Fitting a minibinder to a shikimate dehydrogenase

Let us begin with a methionine. It sat on a helix of our target, a shikimate dehydrogenase family protein from Paenibacillus, and both a helix and the sheet of a 94-residue minibinder leaned against it.

Here is the target: MTSWQIDSQTRLFGVMGNPVFHSKSPVMMNRAFRETGFNGIYTAFHVQPDDLGKAIAGLRAVQVGGLNVTIPHKVEVIRYLDDVDESATMIGAVNTIINENGKLTGYNTDGIGYVRALKEETGFDPSGKTILLLGAGALRVALPTLWLNLGLPVFA

And here is the starting binder: MSRAEQIARLRRLARGLARDFRGSDDDLVIEVLDEDSDDPDEVRIRARLLDGSLPIFIERRRIGDFERYIIEVIERDDGRIRVYIAAMFIPADR

This is the structural model for those sequences.
Amino acid sequence: MTSWQIDSQTRLFGVMGNPVFHSKSPVMMNRAFRETGFNGIYTAFHVQPDDLGKAIAGLRAVQVGGLNVTIPHKVEVIRYLDDVDESATMIGAVNTIINENGKLTGYNTDGIGYVRALKEETGFDPSGKTILLLGAGALRVALPTLWLNLGLPVFA
Amino acid sequence: MSRAEQIARLRRLARGLARDFRGSDDDLVIEVLDEDSDDPDEVRIRARLLDGSLPIFIERRRIGDFERYIIEVIERDDGRIRVYIAAMFIPADR
Repeated sequence: MTSWQIDSQTRLFGVMGNPVFHSKSPVMMNRAFRETGFNGIYTAFHVQPDDLGKAIAGLRAVQVGGLNVTIPHKVEVIRYLDDVDESATMIGAVNTIINENGKLTGYNTDGIGYVRALKEETGFDPSGKTILLLGAGALRVALPTLWLNLGLPVFA
Repeated sequence: MSRAEQIARLRRLARGLARDFRGSDDDLVIEVLDEDSDDPDEVRIRARLLDGSLPIFIERRRIGDFERYIIEVIERDDGRIRVYIAAMFIPADR
């Protein structure tokens, strides 16, 4: 069994939102970091809208490895980034920020992978249907767009 | 890392997620997808609790100098489905 320990080399990651108390992203990402041996830690940053600029400046200064962004910051955060990938420009919202040597670049990855798991586990073909996801954290904004293109059933 | 070792890693990840989401992995059933696969770069597993709740899907794929993990966890409650998706790229042994 791999021993996992936080030390001075541990990379910091997290999800920014308000609120984010119930996000499952930290649980999933920390488990993945632990089991893959990647020396990282992932937490939640509860950031008020008026403090967004201060939060980004601070996290840049401490060399954060990357961030996920959820409600309400997905659009406003763009003002504080060095670049925005085409994936996020097309949507007008950022859910992922990668820090590469001090350069913060925004991406939108909300559509990746979701539909395959749903089809395989439930047998639903999402084409032509709409589904509502609640409590999914950083993935909520892009999923309705993906679902409209694929048409997922509504599960109330 | 060998395919068998990668499978063992994904099993540990699934069990850890079950403990994190539901407090126990005692009732977790894990199926290795494509166990006889000849694809050297892909390992996939599917897991769920015995009552069918908490489906978990994990895919690991070697892509160049990186390992890509896709992790999907599904929760059902009162007619709603919540899908949690995490994707990460880890440098392969460099």

That methionine was M28, surrounded by the binder's L17, F21, I71, V73, Y84 and A86. Every structure and binding change here was predicted by computer, not observed. Each round edited the template, meaning the best binder so far.

Round one combined L17G and R82A, and came out far behind in the prediction. The binder's L17, in its first helix, had rested against target M28 and R31, while R82 had no stable partner. No reliable pose emerged. Glycine removes a side chain and loosens helices, making L17G the likelier cause.

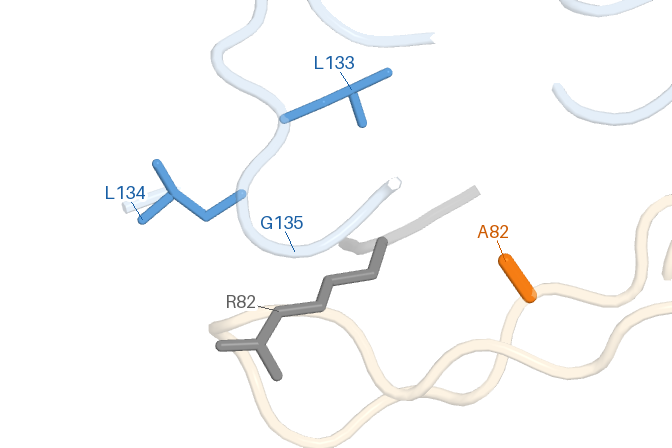
R82A, overlaid on the earlier pose near target L133, L134 and G135, with the old side chain gray, the new orange and target residues blue. Throughout, dashed lines are the polar contacts of just the one model drawn; the text follows the consensus of the predictions, so the two can differ.

Round two, I85S, was predicted to bind far better and became the template. On the binder's fifth strand, isoleucine had touched target Y114; serine only grazed S25 and M28. But the binder moved, its A87 backbone hydrogen-bonding to target N68 and its F66 reaching target I98 and E100. Perhaps the smaller side chain let the strand settle.

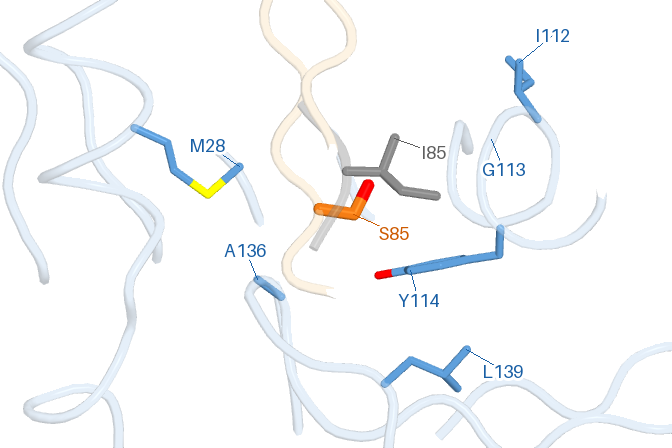
I85S, with target M28, I112, G113 and Y114.

Round three, R12L, left predicted binding about the same. This position in the binder's first helix gave up its salt bridge to target E35, which suggests the bridge was worth little. The template stayed.

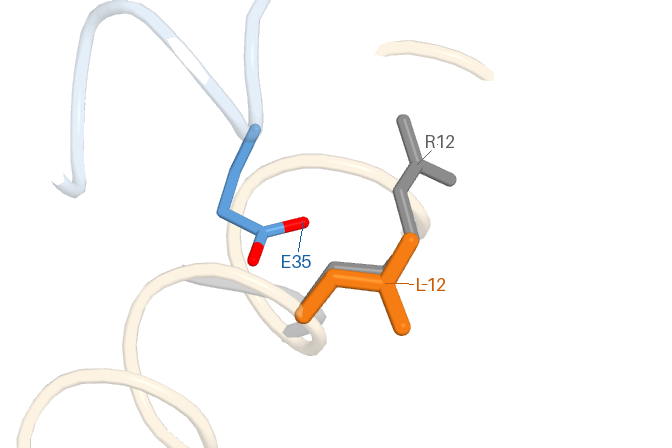
R12L beside target E35.

With S85M, round four came out behind in the prediction. Methionine reached target D110 and G113, but the binder's E72 lost its hydrogen bond to G113 and its salt bridge to R116. As with isoleucine, bulk seemed unwelcome here.

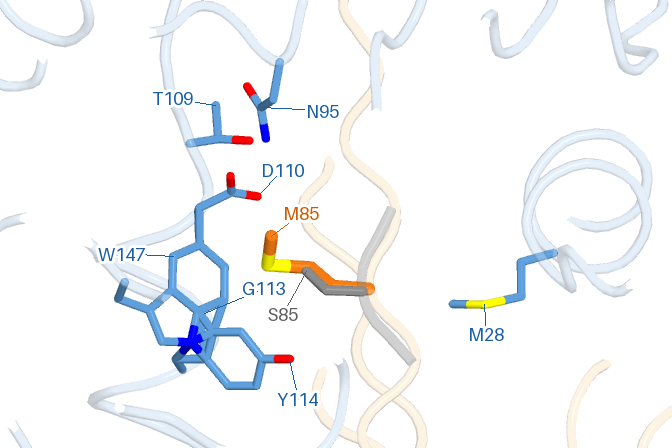
S85M, with target D110, G113 and Y114.

Round five paired R12Q with R76H and finished level in the prediction. Glutamine hardly reached target E35, and histidine, on the binder's fourth strand, dropped the salt bridge to target E121. The pose changed and the bridge from binder R46 to target E120 went too, all at no evident net cost.

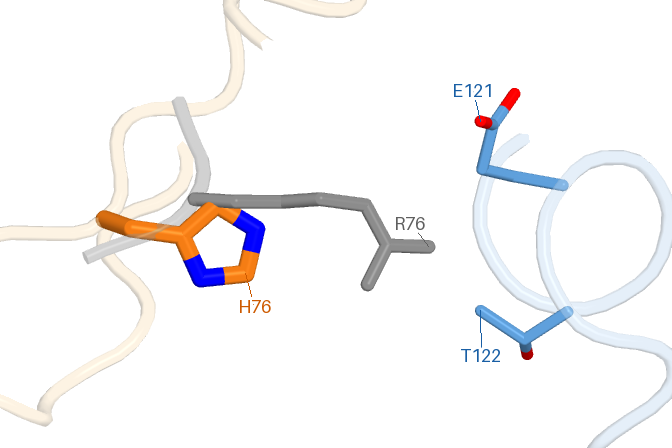
R76H near target E121 and T122.

In round six, R12K with I90K was predicted to bind worse. Lysine at 12 lost the bridge to target E35, a loss tolerated before. Lysine at 90, on the fifth strand, still met target F38, but binder A87 lost its bond to target N68. I would suspect the charge beside an aromatic patch, though it was never tested alone.

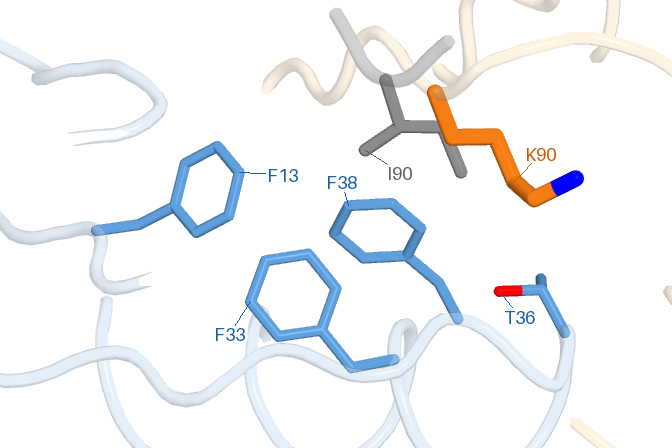
I90K among target F13, F33, T36 and F38.

F21W, in round seven, made no real difference to the prediction. From the binder's first helix, tryptophan covered target K24 and M28 just as phenylalanine had. Binder I90 picked up target F33, without earning a change of template.

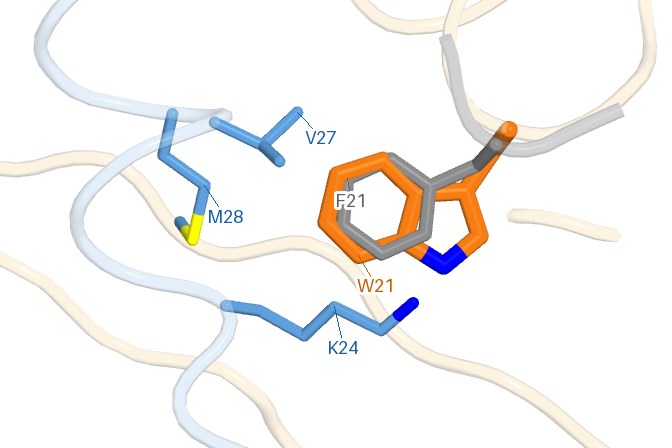
F21W against target K24, V27 and M28.

Round eight, R46K, was a tie in the prediction. On the binder's second strand, either positive side chain formed the salt bridge to target E120.

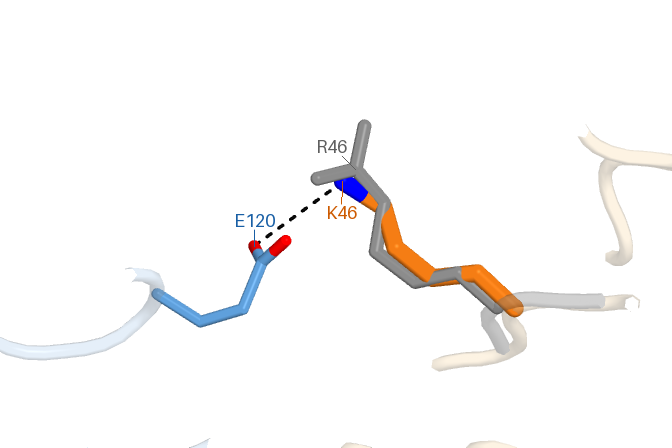
R46K facing target E120.

Round nine brought I74F and R76F, and predicted binding held about steady. On the fourth strand, position 74 traded target A117 and E121 for Y114, while 76 lost its bridge to E121. The binder shifted, and its E42, R44 and R46 paired with target R116, E120 and E121 respectively, possibly compensating. The template was unchanged.

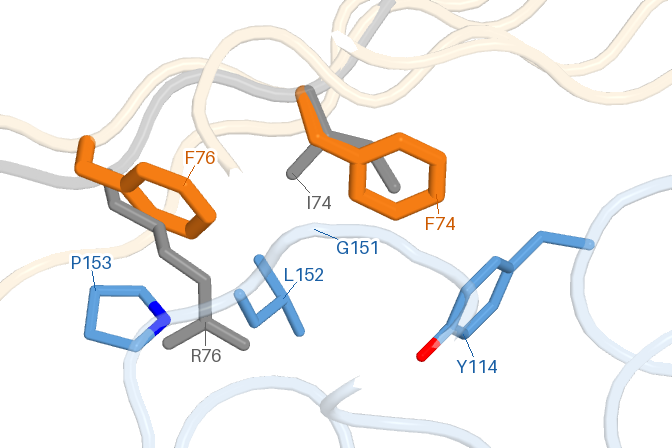
I74F and R76F, with the old binder overlaid on the new pose, near target Y114, L152 and P153.

Round ten, L17Q with I90A, was predicted to bind far worse. No dependable pose was found. The pair put a polar group where leucine had covered target M28 and trimmed the side chain that met target F38; either could have hurt.

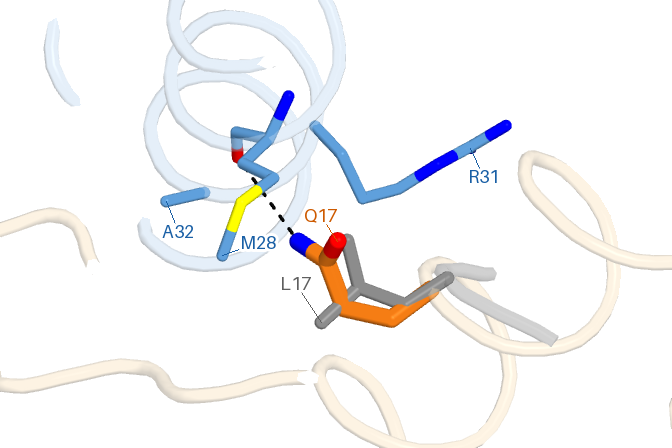
L17Q, with target M28, R31 and A32.

F66L and R68Q, in round eleven, came out behind in the prediction. Both sat on the binder's fourth strand. Phenylalanine had lain against target I98 and E100, whereas leucine only brushed E100. Position 68 went from no lasting contact to grazing target T109, and binder R9 lost its hydrogen bond to target T36. The missing ring was a plausible cause.

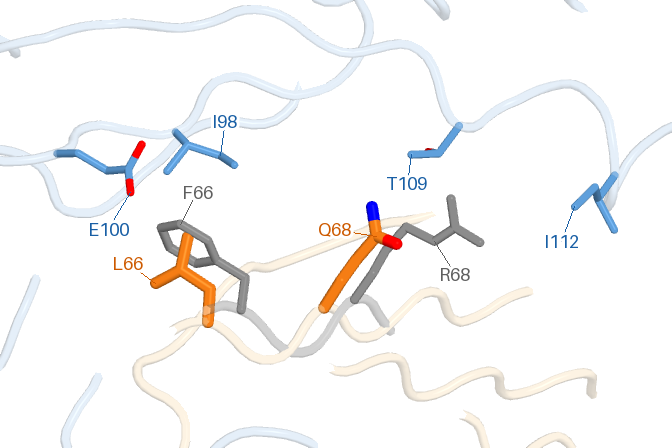
F66L and R68Q, with target I98, E100, T109 and I112.

Round twelve joined L17E to I70V and fell far behind in the prediction. Again there was no trustworthy pose. Valine shortened a fourth-strand side chain that had touched target I112, and glutamate brought charge to the leucine's place beside target M28. Every replacement of L17 had a companion edit, but their shared outcome pointed to that leucine.

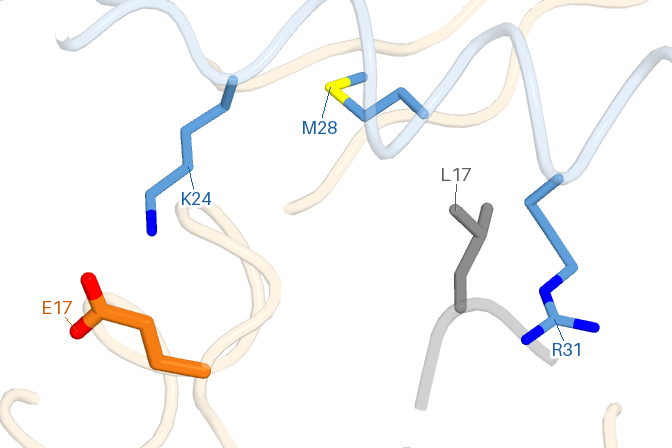
L17E, overlaid on the earlier pose, with target K24, M28 and R31.

Round thirteen, R48E with E72D, was predicted to bind about as well as the template. Binder position 48, on the second strand, had no regular partner either way. Aspartate at 72, on the fourth, touched target G113 and A117 but gave up the hydrogen bond to G113 and the bridge to R116. Those links appeared dispensable.

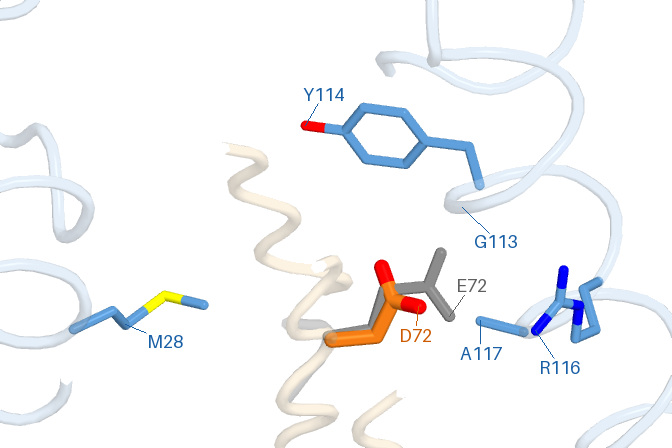
E72D, with target G113, R116 and A117.

In round fourteen, L13I with E72N came out ahead in the prediction and became the template. In the binder's first helix, isoleucine kept target A32 and E35 but let go of R31. Asparagine lay against target A117, without the glutamate's links to G113 and R116. Binder R12 gained a hydrogen bond to the backbone of target E35, and binder A86 reached target S25. Neither edit could be credited alone.

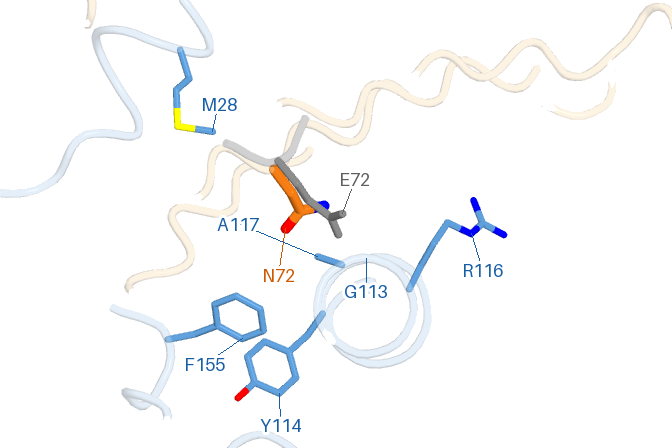
E72N, with target G113, Y114, R116 and A117.

Round fifteen, A86V with A87V, was predicted to bind better and was kept. These fifth-strand residues retained their target partners: S25, M28 and M29 for 86, and T109 and the backbone bond to N68 for 87. Binder S85 now hydrogen-bonded to the backbone of target Y114, and binder R68 met target I112, although M88 left target F33. Valine favors strands and may have filled the space more snugly.

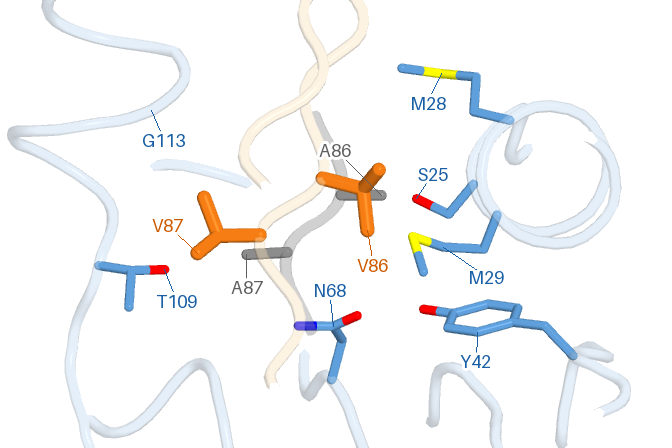
A86V and A87V, with target S25, M28, M29, N68 and T109.

That design was the best overall. Carrying L13I, E72N, I85S, A86V and A87V, it was predicted to bind far better than the start, with a confidently modelled interface.

Its sequence was: MSRAEQIARLRRIARGLARDFRGSDDDLVIEVLDEDSDDPDEVRIRARLLDGSLPIFIERRRIGDFERYIINVIERDDGRIRVYSVVMFIPADR

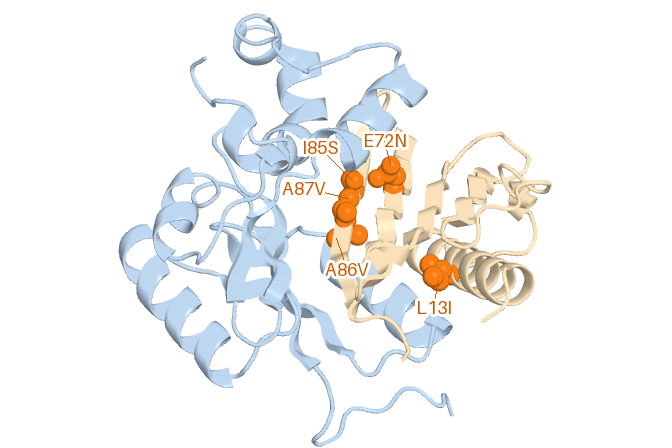
The final complex, target pale blue and binder pale orange, with side chains changed from the start as orange spheres.

So what did this target want? The predictions favored nonpolar cover for its M28, with leucine at binder position 17 and an aromatic ring at 21. They favored a closely fitted fifth strand: a small serine at 85, valines at 86 and 87, and a backbone hydrogen bond to target N68. Phenylalanine at 66 appeared to suit target I98, and isoleucine at 90 the patch around target F38. Isoleucine at 13 and neutral asparagine at 72 helped as a pair, while the salt bridges from binder positions 12, 46, 72 and 76 looked negotiable. The predictions argued against bulk at 85 and, less directly, against a smaller side chain at 66, charge or truncation at 90, and glycine or polar residues at 17.